Target, YjcQ family protein from Acidaminococcus massiliensis (possibly one domain of it): MDNIRIIYRILSVLNSSMDTETFDERSLSPETLGITRARLLSLMRMLIQGGLVEGISVDVDTDGHFLVSKGRPRITLKGLDRLYPHDDYEKPKPNPLYTHGI
Starting binder, an 88-residue minibinder: SLMEEILKLALRLYELVKRKLEKEGSEEAKKLKEIIFRIMFRILYYYDRGREKEMKKNVKIFLERVKDVVEKDEEMKEIEKELKKLVN

The site combines a target helix carrying Ile4, Arg5, Ile7, Tyr8 and Leu11 with a second helix ending in Asp81, Arg82 and Leu83. Loops add Asp2, Leu52, the stretch from Tyr84 to Tyr89, and Gly101 and Ile102. It is therefore a greasy patch edged with charge. The binder covers it mostly with its helix 2: Phe37, Phe41 and Leu44 lie on the nonpolar patch, Glu34 and Arg38 pair with Arg82 and Asp81, and Arg42, Tyr45 and Tyr46 sit by Pro85. Helix 1 adds Leu11 and Tyr14. Structures and binding effects here are all computed; plausible as they may be, none has been measured.

Each candidate below changes the template, meaning the best-ranked design so far. At the outset that is the starting binder.

The first candidate carries R38K and K57W. On helix 2, Arg38 forms a salt bridge with target Asp81 and a hydrogen bond to His86, despite lying near the like-charged Arg82. Lys57, on helix 3, has no lasting contact. The candidate ranks worse, so the template stays. Lys38 now rests on Arg82 without its former partners, while Trp57 reaches Pro92. Losing the Asp81 pairing may outweigh the new aromatic contact.

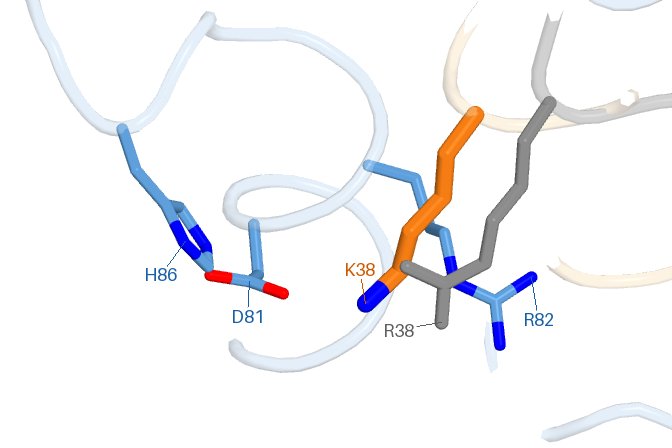
R38K beside target residues Asp81, Arg82 and His86, with the old side chain in gray, the new one in orange and the target's residues in blue. These views use one predicted model apiece and draw its polar contacts as dashes; the text goes by what most predictions agree on, which may be fewer bonds.

Next come F41M and R42M, neighbors on helix 2. Phe41 spreads over target Ile4, Ile7, Tyr8, Leu11, Arg82 and Leu83; Arg42 lies against Pro85. The pair ranks better, and both mutations enter the template. Met41 touches only Tyr8 and Leu83, but Met42 covers Pro85, His86 and Tyr89. A likely contributor is the swap of a charged side chain for a nonpolar one beside proline and aromatic rings, though the two effects cannot be separated.

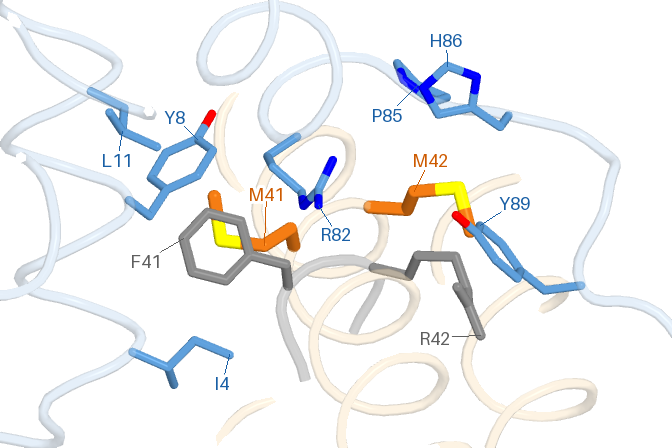
F41M and R42M, with target residues Ile4, Tyr8, Leu11, Arg82, Pro85, His86 and Tyr89.

R38M and Y47H follow. In the new template, Arg38 keeps its salt bridge with Asp81 and also contacts Arg82 and Tyr89, with a hydrogen bond to the latter. Tyr47, also on helix 2, only grazes Arg5. Together the mutations are computed to be unfavorable, and neither is kept. Met38 still lies on Arg82 and Tyr89, and His47 grazes Arg5 as before. Elsewhere, binder Glu4 gains a salt bridge with Arg5, while Phe37 loses Ile7. Methionine has no charge to offer Asp81, which may be the main cost.

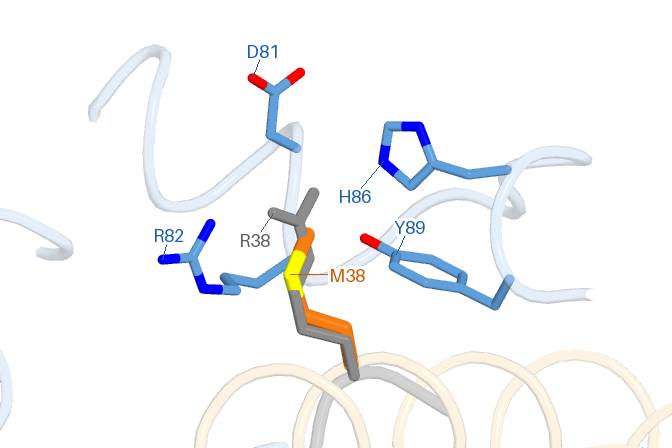
R38M beside target residues Asp81, Arg82, His86 and Tyr89.

Another candidate pairs R38M with F37Y. Phe37 sits on target Ile4 and Ile7, next to the Arg38 contacts just described. This one ranks far worse, and the template is unchanged. Tyr37 touches Ile4 and Arg82 but not Ile7, Met38 merely brushes His86, and Tyr46 loses Pro85, although Met41 gains Ile4. The likely reasons are a polar hydroxyl added at a greasy spot and a lost positive charge, in unknown proportion.

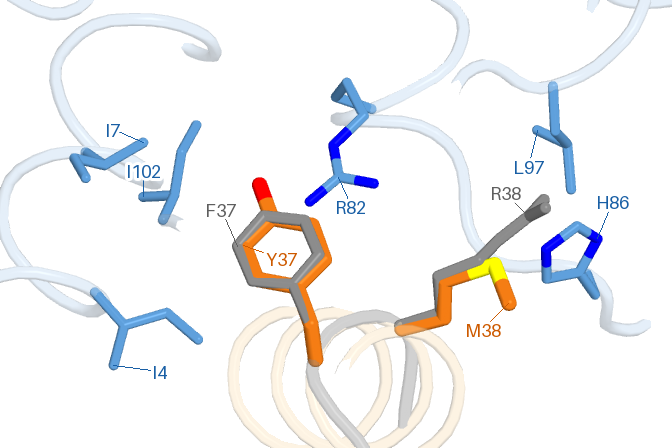
F37Y and R38M, the old binder laid onto the new pose, with target residues Ile4, Ile7, Arg82, His86, Leu97 and Ile102.

Now E34Y and R65K. Glu34, on helix 2, forms a salt bridge with target Arg82; Arg65, on helix 3, lies along Lys91. The combination is predicted to be harmful and is set aside. Yet it has contacts to show: Tyr34 hydrogen-bonds to Arg82 and stacks against it, Lys65 forms a salt bridge with Glu90, and Phe37 gains Ile102. Perhaps tyrosine, being neutral, is a weaker partner for arginine than glutamate is.

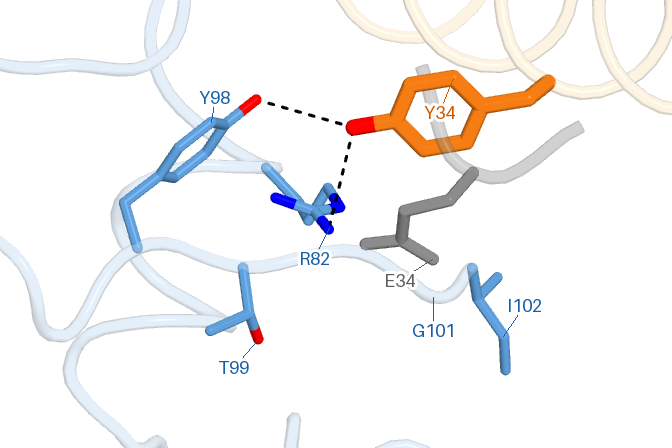
E34Y beside target residues Arg82, Tyr98, Thr99, Gly101 and Ile102.

L11G and E15H both fall on helix 1. In the template Leu11 contacts target Arg5, while Glu15 has no stable partner. The candidate ranks lower, and the template stands. Neither Gly11 nor His15 holds a target residue, and Met41 loses Leu83. Removing the whole leucine side chain probably leaves a gap by Arg5.

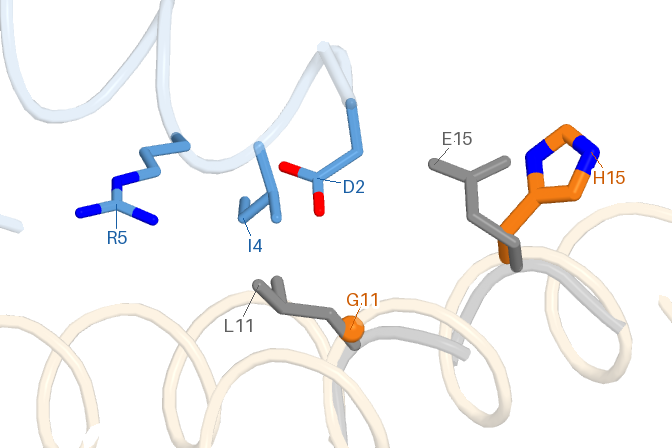
L11G and E15H, with target residues Asp2, Ile4 and Arg5.

L7Y, on helix 1, is joined by E64D on helix 3. Leu7 only grazes target Arg5; Glu64 lies on Lys91 and hydrogen-bonds to it through its own backbone. The two together are computed to be highly unfavorable, and the template is kept. Tyr7 does gain a hydrogen bond to Asp2, but Asp64 loses Lys91 and the whole binder shifts. Met40 loses Ile4, Met41 loses Leu83, and Asp48 exchanges its hydrogen bond to Tyr8 for a salt bridge with Arg5. The bulkier tyrosine may force that shift.

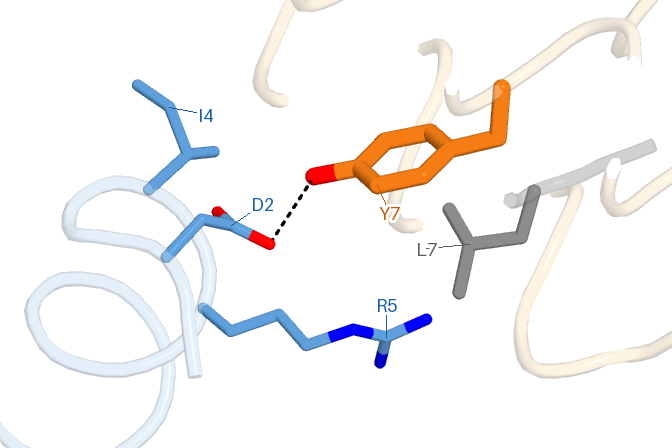
L7Y beside target residues Asp2, Ile4 and Arg5.

Position 7 changes again in L7I, this time alongside E15H. As before, Leu7 skims Arg5 and Glu15 is unpartnered. The result ranks far worse, so nothing is carried forward. Ile7 skims Arg5 just as leucine did, and His15 finds no partner. The contacts do not explain so large a drop.

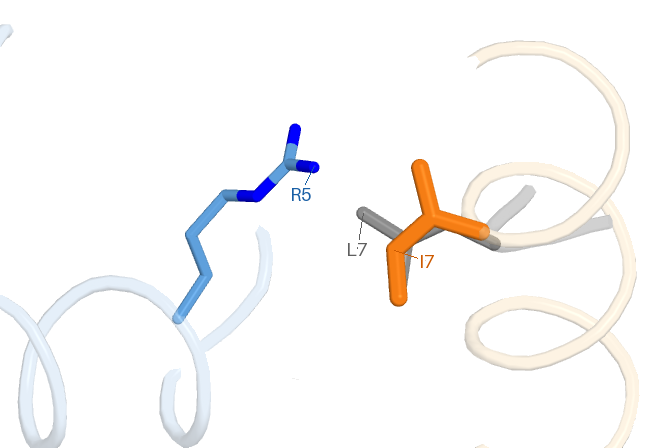
L7I beside target residue Arg5.

M41F restores the original phenylalanine on helix 2, with E15D on helix 1. Met41 contacts target Tyr8 and Leu83; Glu15 contacts nothing consistently. This pair ranks worse than the template, which remains in place. Phe41 regains the broad reach over Ile4, Ile7, Tyr8, Leu11, Arg82 and Leu83, Leu44 loses Ile4, and Asp15 stays unpartnered. More contacts do not bring a better rank here; the larger, stiffer ring may crowd its neighbors.

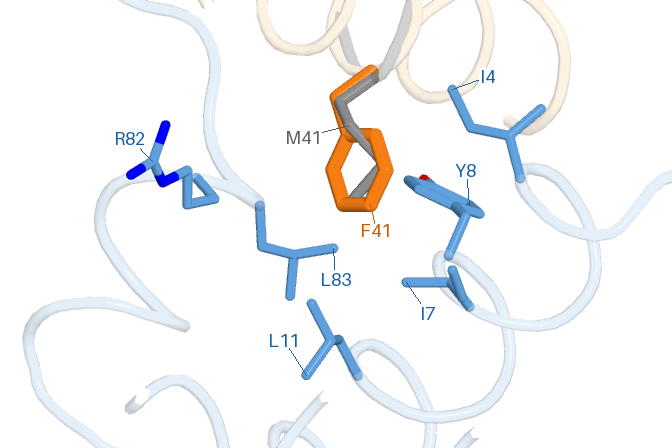
M41F, with target residues Ile4, Ile7, Tyr8, Leu11, Arg82 and Leu83.

With E15Q and R49M, one mutation falls on each of helices 1 and 2. Glu15 is again without a partner, whereas Arg49 hydrogen-bonds to target Tyr8. The prediction is unfavorable, and the template does not change. Gln15 just reaches Asp2, and Met49 touches nothing lasting. Methionine cannot replace the arginine's hydrogen bond, a plausible cause.

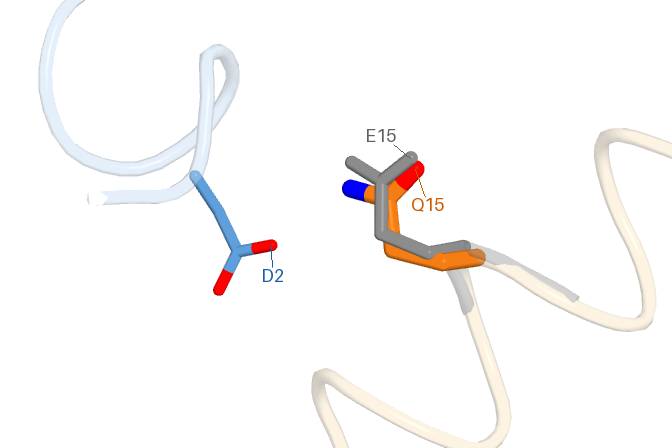
E15Q beside target residue Asp2.

L44N and R65W come next. Leu44, on helix 2, nestles among target Ile4, Arg5 and Tyr8; Arg65 lies on Lys91. The candidate ranks lower and is dropped. Asn44 hydrogen-bonds to Arg5 and keeps Tyr8 but leaves Ile4, while Trp65 contacts Lys91 and Pro92 and hydrogen-bonds to the backbone of Tyr89. Nearby contacts also rearrange, with Asp48 trading Tyr8's hydrogen bond for a salt bridge with Arg5. Putting a polar side chain against Ile4 is a reasonable suspect.

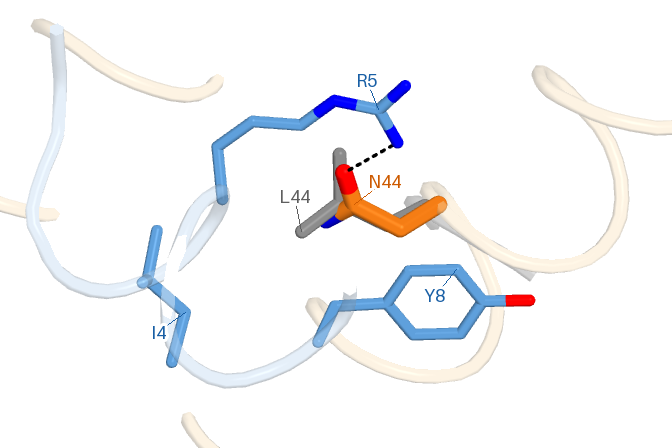
L44N, with target residues Ile4, Arg5 and Tyr8.

E34A and I61E affect helices 2 and 3. Glu34 holds its salt bridge with Arg82, and Ile61 rests on target Tyr89 and Glu90. Together they are predicted to be harmful, so the template persists. Neither Ala34 nor Glu61 keeps a firm contact. Alanine has no charge to pair with Arg82, which probably accounts for part of the loss.

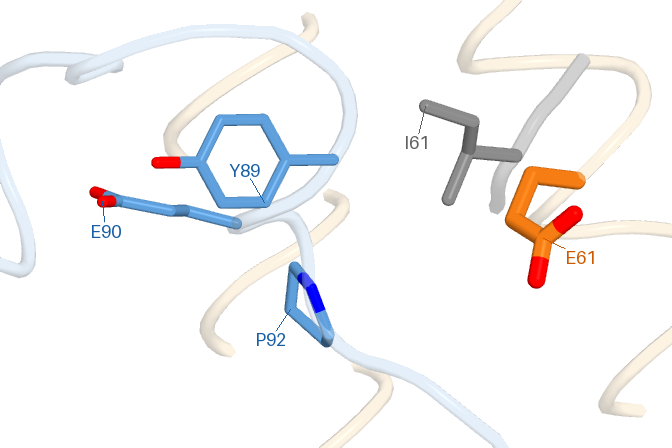
I61E beside target residues Tyr89, Glu90 and Pro92.

Two conservative changes on helix 1, L7I and Y14F, make the following candidate. Leu7 grazes Arg5, and Tyr14 lies on target Ile4. It ranks worse, leaving the template as it was. Both new residues touch what the old ones touched, so the contacts offer no explanation.

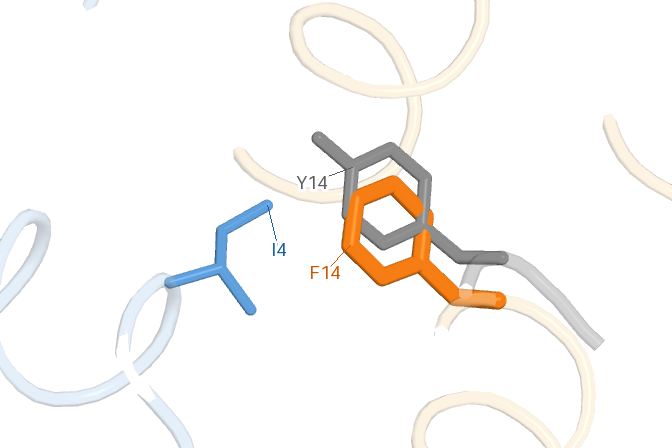
Y14F beside target residue Ile4.

L11F and R65Y enlarge one side chain and make another aromatic. Leu11 contacts Arg5, and Arg65 contacts Lys91. The pair ranks far worse, and the template holds. The model gives no trustworthy placement of this binder on the target, so new contacts cannot be read. Extra bulk at position 11 may be to blame, but this is only a guess.

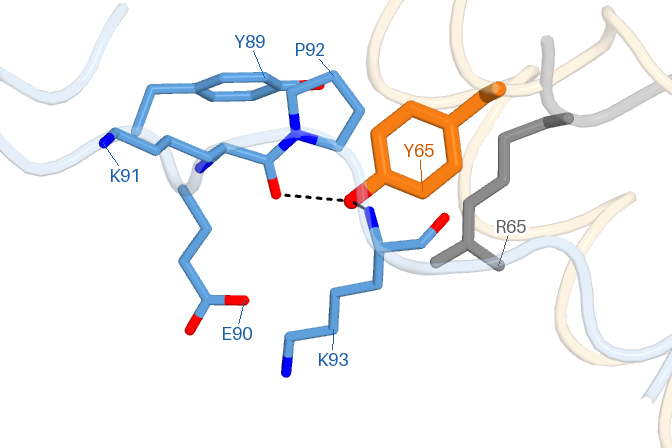
R65Y, with target residues Tyr89, Glu90, Lys91, Pro92 and Lys93.

M42A and D48E return to helix 2. Met42 covers target Pro85, His86 and Tyr89; Asp48 lies against Tyr8 and hydrogen-bonds to it. The candidate ranks better, and both mutations join the template. Ala42 keeps only Pro85, and Glu48 keeps Tyr8 without the hydrogen bond. Fewer contacts accompany a better prediction, and the contact list does not say why.

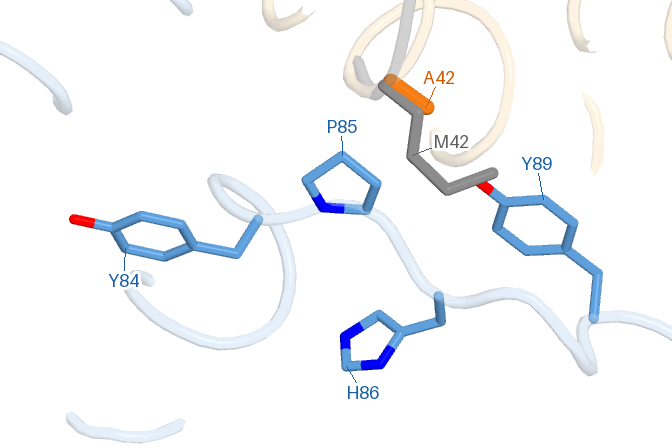
M42A, with target residues Tyr84, Pro85, His86 and Tyr89.

Then E34D and I61K. Glu34 forms the salt bridge with Arg82, while Ile61 now barely meets Glu90. The pair is computed to be favorable, and both mutations are adopted. Asp34 preserves the salt bridge, Lys61 hydrogen-bonds to the backbone of His86 and Asp87, and Met41 gains Arg82. The new polar contacts from lysine are a likely source of the gain, though the shorter acid at 34 may share in it.

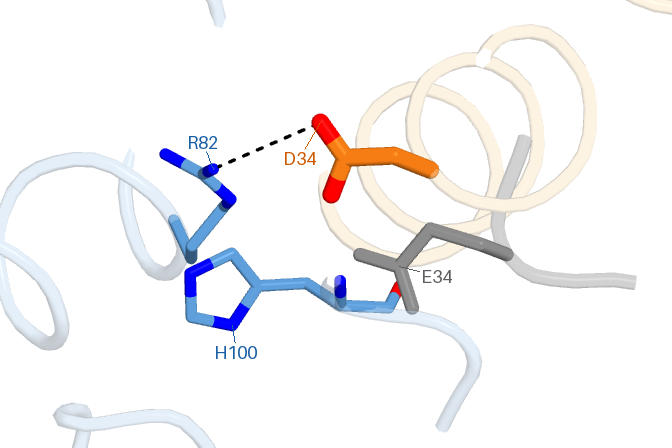
E34D beside target residues Arg82 and His100.

That last template is the best design overall. It differs from the starting binder by E34D, F41M, R42A, D48E and I61K, and is predicted to rank far better, with a confidently modelled interface.

Best design: SLMEEILKLALRLYELVKRKLEKEGSEEAKKLKDIIFRIMMAILYYYERGREKEMKKNVKKFLERVKDVVEKDEEMKEIEKELKKLVN

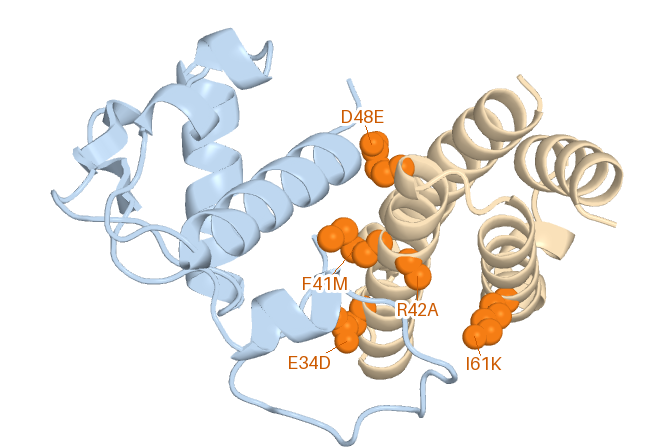
The whole final complex, with the target in pale blue, the binder in pale orange and the side chains that differ from the start as orange spheres.

What, then, does this target want from a binder? The predictions favor a helix 2 that does most of the work. Its center should be nonpolar: Phe37 and Leu44 against Ile4 and its neighbors, and methionine rather than phenylalanine at 41. Polar replacements at 37 and 44 appear only in lower-ranked pairs. At 42, by Pro85, the small, uncharged alanine is in the best design.

Charge belongs at the edges. Position 34 favors an acid facing Arg82, since alanine and tyrosine both appear in losing pairs. Position 38 favors arginine, which can pair with Asp81; lysine and methionine there never accompany a gain. Arg49, which hydrogen-bonds to Tyr8, also seems worth keeping. On helix 3, lysine at 61 suits the exposed backbone near His86 and Asp87, whereas glutamate there came with a loss.

On helix 1, the predictions favor leaving Leu7, Leu11 and Tyr14 alone, as even modest changes accompany lower ranks. Because every candidate carries two mutations, these lessons are leanings, not proofs. The broadest caution is against counting contacts: phenylalanine at 41 and tryptophan at 65 both add them in candidates that rank worse, while alanine at 42 gives them up in one that ranks better.